# Mutating a nanobody against UPF0235 protein ENN05_02685

The target was UPF0235 protein ENN05_02685 from a Deltaproteobacteria bacterium.

Target sequence: MWIRGSNDSTIVECRIHPNSSRDSIDGIKEDRLCVRLSAPPIEGRANKALIRFFSKQLHLAKARITIIQGEKSRIKVLCLEGIGTEEVLSGLSITL

Starting nanobody, numbered sequentially along the chain: EVQLVESGGGLVQAGGSLRLSCVASGITLSGSLLAWYRQPPGNERDWVATIIRNNTFYADSVKGRFTVSRDNAKNTLYLQMNSLEPEDTATYYCWDGRRDIWGQGTLVTVSS

The predicted pose of the binder on its target:
């Protein structure tokens, strides 16, 4: 499942679509959270934009958001510290 | 000197078990984001397991077979690997995500 966690740490699997008109969630596809980013597909910029997007949506400090796999891939795994799965779903406006 | 040192790798038959250790010096592992990665021969480094606070997460390929743990008193991160398969052959690295520090790696070879 694309989201896994406990009360205070969450793992999220994402598929990134850069060069979009804005930063947004584009639903869940193939058991991955689809994230559109306006940033170009240059590795460092898309990664920073992704971290910033989650930080804003979840009110979570950027230091609590770590890409643990897929740094050079459009398929990424993020570790979100200090936030549980229910809070993540709520912050992203996702109902499962 | 700040250092992470892995040990416990070696040659093991398929179906066997190994326990890897990662001892930290010059830093304290408590409270950090800690992980194991592995790099199979000729391939990229892949995430294996993460421990943060008292929460553990595993890559699908190792879930149910591998267990990550931390002993704060010994300043050591562990990876218990059971039911080993030839596909688990890799150099295993520990990682401190707060400081972005890697160990030197320990080789695990699983023979059939």
């Amino acid at each position: 499942m694309w989201i896994r966690g406990s009360n205070d740490s969450t793992i999220v699997e994402c598929r990134i679509h850069p060069n979009s008109s804005r930063d947004s969630i584009d639903g869940i596809k193939e058991d991955r959270l689809c994230v559109r980013l306006s940033a170009p597909p240059i590795e460092g910029r898309a990664n920073k934009a992704l971290i910033r997007f989650f930080s804003k949506q979840l009110h979570l400090a950027k230091a609590r958001i770590t890409i643990i796999q897929g740094e050079k891939s459009r398929i990424k795994v993020l570790c979100l510290e200090g936030i549980g799965t229910e809070e993540v779903l709520s912050g992203l406006s996702i109902t499962l | 000197e700040v250092q992470l040192v892995e040990s416990g790798g070696g040659l093991v038959q398929a179906g066997g078990s190994l326990r890897l250790s990662c001892v930290a010096s010059g830093i304290t592992l408590s409270g950090s984001l800690l992980a194991w990665y592995r790099q199979p021969p000729g391939n990229e480094r892949d995430w294996v397991a993460t421990i943060i606070r008292n929460n553990t997460f595993y890559a699908d390929s190792v879930k149910g077979r591998f267990t990550v743990s931390r002993d704060n008193a010994k300043n050591t991160l562990y990876l218990q690997m059971n039911s080993l398969e030839p596909e688990d052959t890799a150099t295993y690295y520990c990682w401190d995500g707060r400081r972005d520090i890697w160990g030197q790696g320990t080789l695990v070879t699983v023979s059939s």

All structures and all effects of mutations described here were predicted by computation, and none was measured.

## Step 1: R53H+R98Q

The first step replaced two binder arginines. R53, in CDR2, had rested against target D8 and formed a salt bridge with it. R98, in CDR3, had formed a salt bridge with target E81 while lying near the like charge of target R64.

Carrying R53H+R98Q, the binder formed a predicted interaction far weaker than that of the starting design, which remained the current lead. The variant could not be placed reliably on the target. Removing positive charges opposite acidic residues was a plausible cause, although the effects of the two mutations could not be separated.

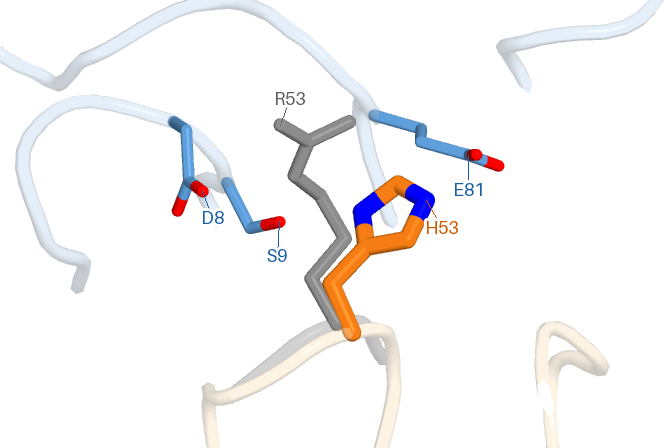
R53H is shown with target D8, S9 and E81, with the old side chain in gray, the new one in orange and target residues in blue. Each close-up shows one of several predicted models, with close polar atoms joined by dashes; a bond that most other predictions lack is treated as absent in the text.

## Step 2: I52D

Binder I52, in CDR2, had lain against target E81. Introducing I52D brought a decline in predicted binding, and the mutation was discarded.

The aspartate made a hydrogen bond to target S9, and binder R53 gained one to the backbone of target D8. However, the new carboxylate sat close to that of target E81. Repulsion between them, together with the loss of nonpolar packing, probably outweighed the added hydrogen bonds.

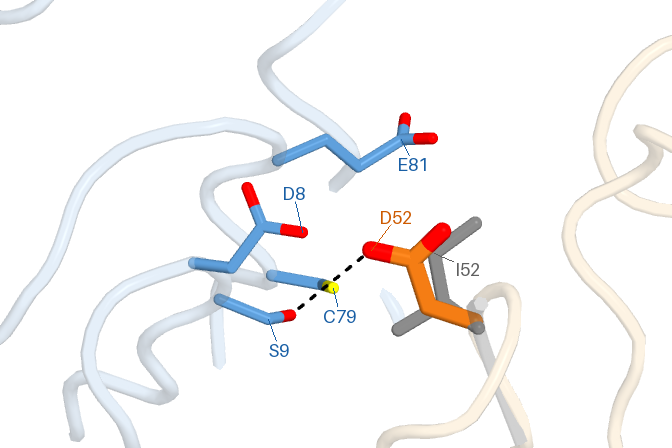
I52D is shown with target D8, S9, C79 and E81.

## Step 3: L34M+I52V

This step shortened binder I52, the neighbor of target E81, to valine. It also put methionine in place of CDR1 residue L34, which had no consistent contact with the target.

Applied to this binder, L34M+I52V was predicted to be roughly neutral for binding, so the current lead stood. M34 likewise made no lasting contact, while V52 touched target C79 and E81. Binder N55 lost its hydrogen bond to target D8. Either both mutations mattered little or their effects offset each other.

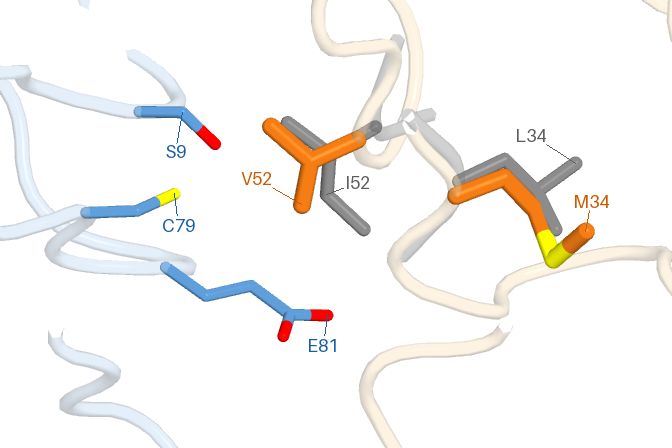
L34M+I52V is shown with target S9, C79 and E81.

## Step 4: F57P+R98S

Binder F57, in CDR2, had lain across target G5, S9 and I11. It became proline, while binder R98, the salt-bridge partner of target E81, became serine.

Relative to the current lead, F57P+R98S made the nanobody a far poorer predicted binder, and the pair was dropped. No dependable arrangement of the complex emerged. Proline lacks a broad aromatic face and constrains the backbone, and serine cannot form a salt bridge, so either mutation could have done the damage.

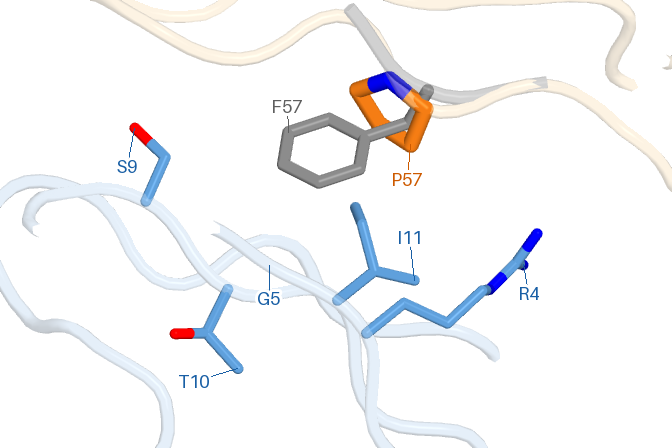
F57P is shown with target R4, G5, S9, T10 and I11, with the variant superimposed on the earlier design.

## Step 5: T50K

Binder T50, in CDR2, had only grazed target I68 before it was changed to lysine. By the prediction, T50K was likely a major setback, and threonine was retained.

The variant's position on the target was uncertain, leaving no contacts to interpret. A long, charged side chain may have been hard to accommodate beside the nonpolar target I68. A residue that makes little contact does not necessarily have room to grow.

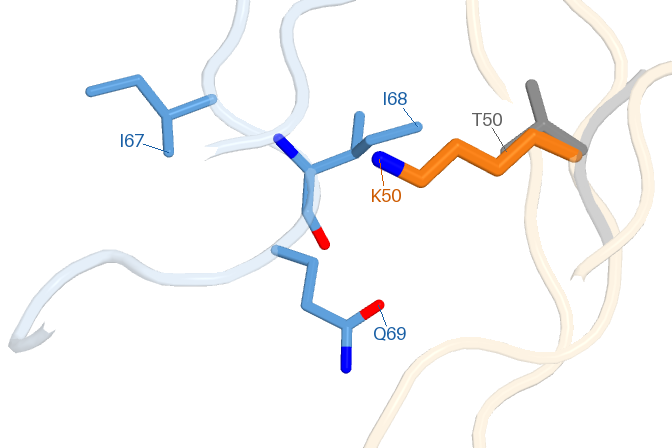
T50K is shown with target I67, I68 and Q69, with the variant superimposed on the earlier design.

## Step 6: R98G

Here binder R98 was mutated alone, removing the side chain that had paired with target E81 near target R64. With R98G, the binder's modelled interaction was far weaker than that of the current lead, and arginine stayed.

G98 made no persistent contact with the target. The salt bridge had apparently been worth more than any repulsion from target R64, though glycine may also have loosened CDR3. Loss of R98 could therefore have contributed to the declines in steps 1 and 4.

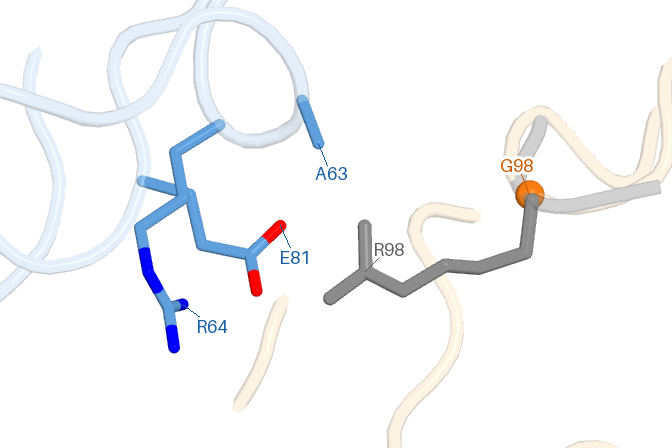
R98G is shown with target A63, R64 and E81.

## Step 7: F57W+R98N

Binder F57, which had covered target G5, S9 and I11, was enlarged to tryptophan, and binder R98, opposite target E81, became asparagine. Introducing F57W+R98N gave a steep decline in predicted binding, and neither mutation was kept.

The binder had no well-defined placement. Since every variant lacking R98 had fared badly, the missing arginine may have been explanation enough, and the result said little about tryptophan itself.

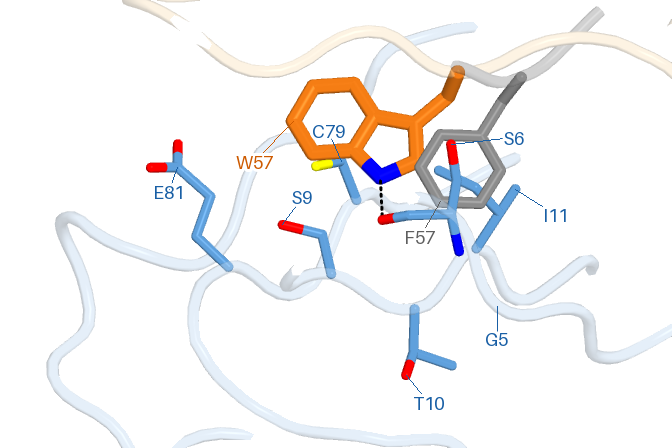
F57W is shown with target G5, S6, S9, T10, I11, C79 and E81.

## Step 8: L33S

Binder L33, in CDR1, had rested on T66 in a strand of the target. Applied to the current lead, L33S was predicted to be highly detrimental to binding and was rejected.

The modelled complex was too uncertain to reveal new contacts. Serine is small and polar, and it probably could not replace the nonpolar surface that leucine had presented to the strand.

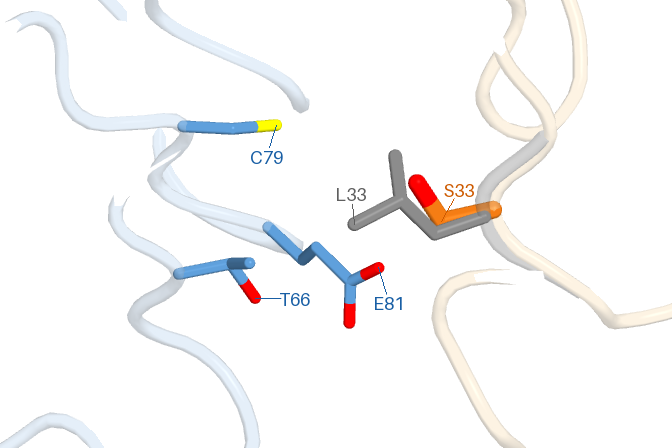
L33S is shown with target T66, C79 and E81, with the variant superimposed on the earlier design.

## Step 9: N55L+R98N

Binder N55, in CDR2, had made hydrogen bonds to target S6, D8 and S9 and leaned against S9. It became leucine, while binder R98, the partner of target E81, again became asparagine.

Compared with the current lead, N55L+R98N yielded a much poorer predicted binder and was set aside. No trustworthy binding geometry was found. Leucine's side chain cannot form hydrogen bonds with this polar turn of the target, but any cost was confounded with the loss of R98.

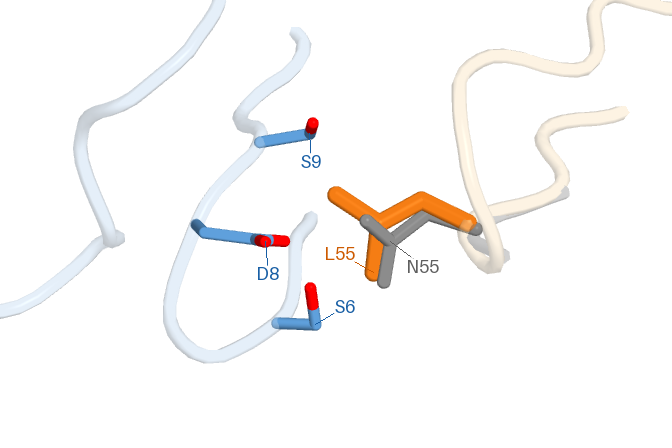
N55L is shown with target S6, D8 and S9, with the variant superimposed on the earlier design.

## Step 10: I52V

Binder I52, which had touched target E81, was now changed to valine on its own. The prediction marked I52V as a likely improvement, and this variant became the current lead.

V52 still lay against target E81, so its contacts did not explain the gain. The smaller branched side chain may simply have fitted more easily. Comparison with step 3 suggested that L34M had masked the benefit there.

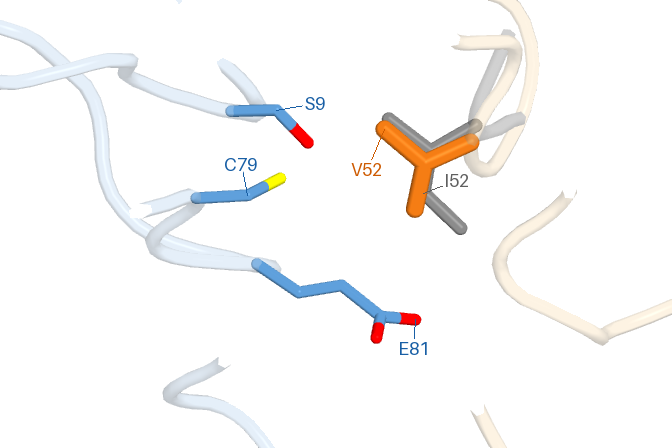
I52V is shown with target S9, C79 and E81.

## Step 11: N55E

In the current lead, binder N55 had made a hydrogen bond to target S6 and rested against target S9. Carrying N55E, the binder formed a stronger predicted interaction, and I52V+N55E became the current lead.

E55 made hydrogen bonds to both the side chain and the backbone of target S6 and lay against target D8 and S9. The backbone of binder N54 also gained a hydrogen bond to target D8. Glutamate's longer reach probably improved the polar fit to this turn, despite the acidic target residue nearby.

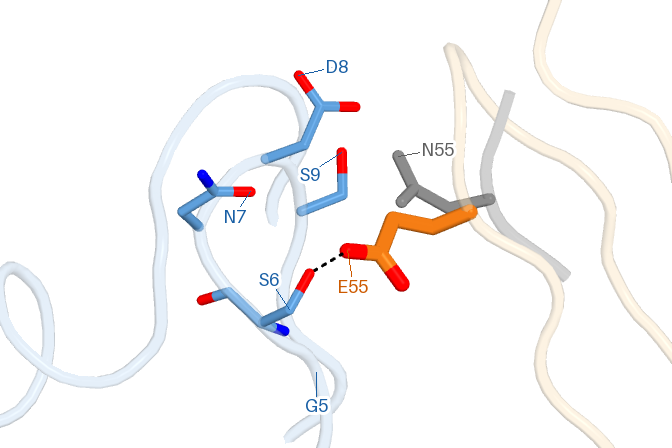
N55E is shown with target G5, S6, N7, D8 and S9.

## Step 12: L33F

Binder L33, by now in contact with target T66 and C79, was enlarged to phenylalanine. Introducing L33F produced a decline in computed binding, so leucine was kept.

The ring touched target T66, I68, C79 and E81, and binder E55 gained a hydrogen bond to the backbone of target S9. These added contacts did not account for the decline. Taken with L33S, the result suggested a site suited to leucine's size and shape, where a rigid ring fitted less comfortably.

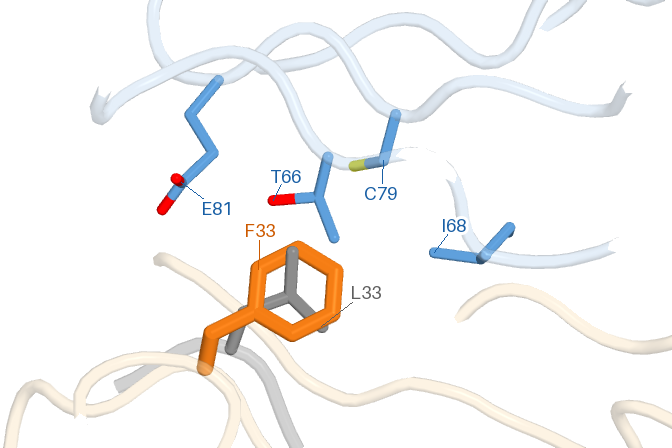
L33F is shown with target T66, I68, C79 and E81.

## Step 13: R53K

Binder R53 had lain against target D8, E81 and G82 and formed a salt bridge with D8. Applied to this binder, the charge-preserving R53K was predicted to be detrimental to binding and was not adopted.

K53 touched only target D8, without the salt bridge. The hydrogen bond from the binder N54 backbone to target D8 disappeared, and binder E55 exchanged its bond to the backbone of target S6 for one to that of S9. Charge alone seemed insufficient here, perhaps because arginine's broad guanidinium group had helped to position the loop.

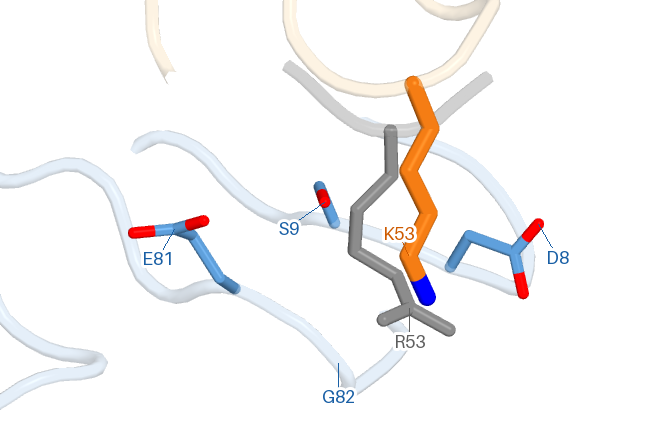
R53K is shown with target D8, S9, E81 and G82.

## Step 14: E55G+G97K

Binder E55, which had bonded to target S6 and touched target D8 and S9, became glycine. In CDR3, G97, which had no regular target contact, became lysine.

Relative to the current lead, E55G+G97K made the nanobody a better predicted binder, and both mutations were carried forward with I52V. K97 made hydrogen bonds to the backbones of target A63 and I65, and it both bonded to and rested on target T66. G55 merely brushed target S6 and N7, but binder N54 now lay against target D8 with a new hydrogen bond, and binder T56 gained a backbone hydrogen bond to target S6. Binder R53 lost its salt bridge and its packing against target D8 and E81.

Lysine's amino group suits the backbone carbonyls exposed where a helix ends, and glycine may have let CDR2 settle differently against the target. Neither mutation was tested alone, so neither could be given the credit.

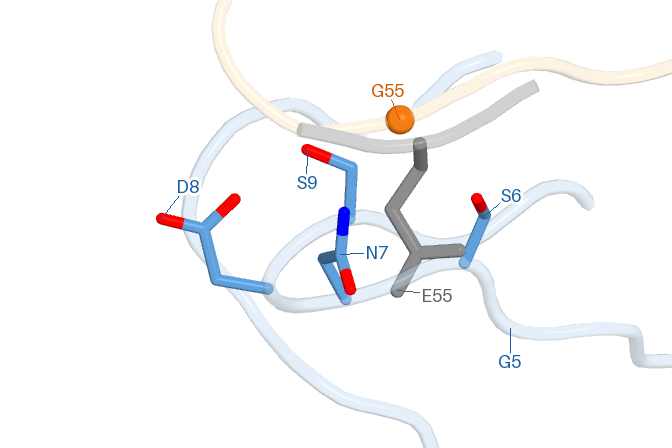
E55G is shown with target G5, S6, N7, D8 and S9.

## Step 15: L29I

Binder L29, in CDR1, had made no sustained contact with the target. In terms of predicted binding, L29I was likely a wash, and the current lead was unchanged. I29 did not engage the target either, which probably explained why exchanging such similar side chains mattered so little.

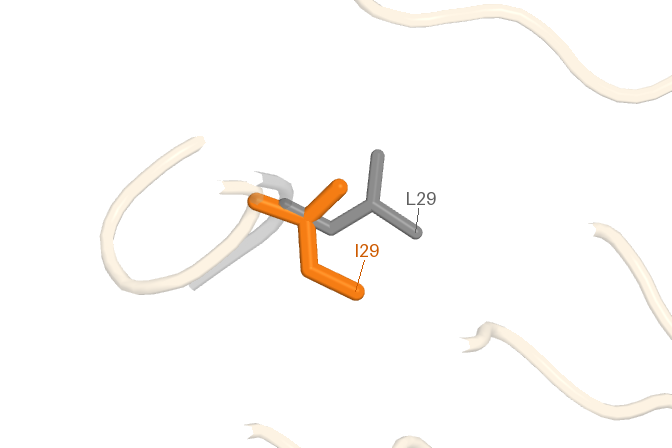
L29I is shown, with no target residue near enough to be drawn.

## Step 16: G55L

Binder G55 had made only glancing contact with target S6 and N7. With G55L, the binder's computed interaction was far weaker than that of the current lead, and glycine was retained.

L55 pressed against target S6, D8 and S9. Binder R53 recovered its packing and salt bridge with target D8 but also approached the like charge of target R64. Binder N54 lost its hold on target D8, and binder L33 lost contact with target T66. A bulky nonpolar group against this polar turn probably displaced the binder, with effects reaching as far as CDR1.

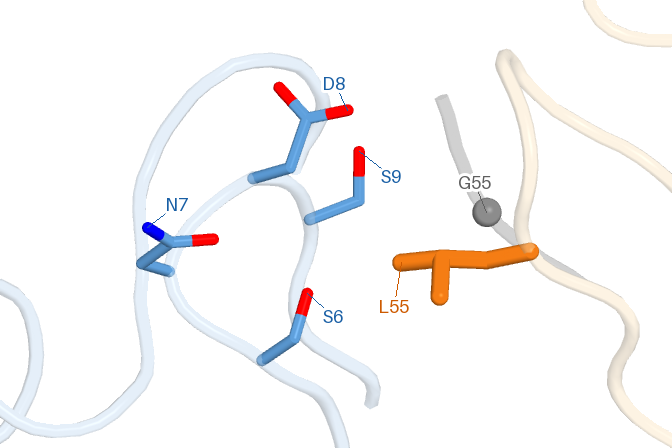
G55L is shown with target S6, N7, D8 and S9.

## Step 17: L33K

In the current lead, binder L33 had nestled against target T66, C79 and E81. Introducing L33K caused a large decline in predicted binding, and the mutation was discarded.

The variant could not be positioned with any certainty. Although target E81 offered an opposite charge, burying lysine's charged tip near target T66 and C79 probably cost more than such a pairing could repay.

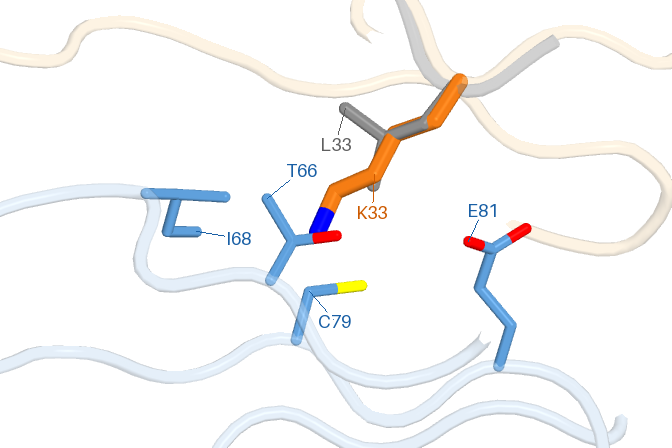
L33K is shown with target T66, I68, C79 and E81, with the variant superimposed on the earlier design.

## The resulting design and the target's preferences

The best design overall came from step 14 and differed from the start by I52V+N55G+G97K. It was predicted to bind far better than the starting nanobody, and its interface was modelled with confidence.

Final sequence: EVQLVESGGGLVQAGGSLRLSCVASGITLSGSLLAWYRQPPGNERDWVATIVRNGTFYADSVKGRFTVSRDNAKNTLYLQMNSLEPEDTATYYCWDKRRDIWGQGTLVTVSS

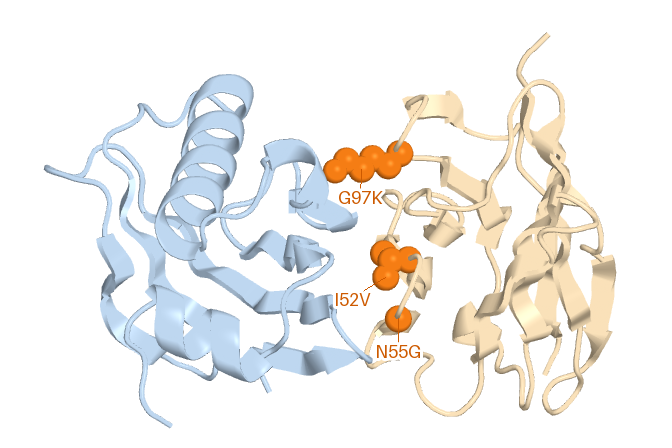
The whole final complex is shown with the target in pale blue, the binder in pale orange and the side chains that differ from the start as orange spheres.

The predictions favored nonpolar side chains of the proper size against the target's strands. Binder L33 covered target T66, C79 and E81, and outperformed serine, phenylalanine and lysine. At binder position 52, beside target E81, valine was preferred to isoleucine. Binder F57 spread over target G5, S6, S9, T10, I11 and C79, though it was never mutated alone. Several untested binder residues also carried the interface: Y37 on target I68, W47 on target I11, I68 and Q69, W95 on target T66, and Y58 and D60 through a backbone hydrogen bond and a salt bridge, respectively, to target R4.

Around this core, the predictions favored hydrogen bonding. The best combination paired binder G55, whose neighbors N54 and T56 bonded to target D8 and S6, with binder K97, which reached target A63, I65 and T66. They also favored keeping binder R53 and R98, although both were tested on earlier designs and their salt bridges were absent from the final interface. The changes to avoid, by these predictions, were an acid at binder position 52, lysine at 33 or 50, a much smaller or larger side chain at 33, and a bulky nonpolar one at 55.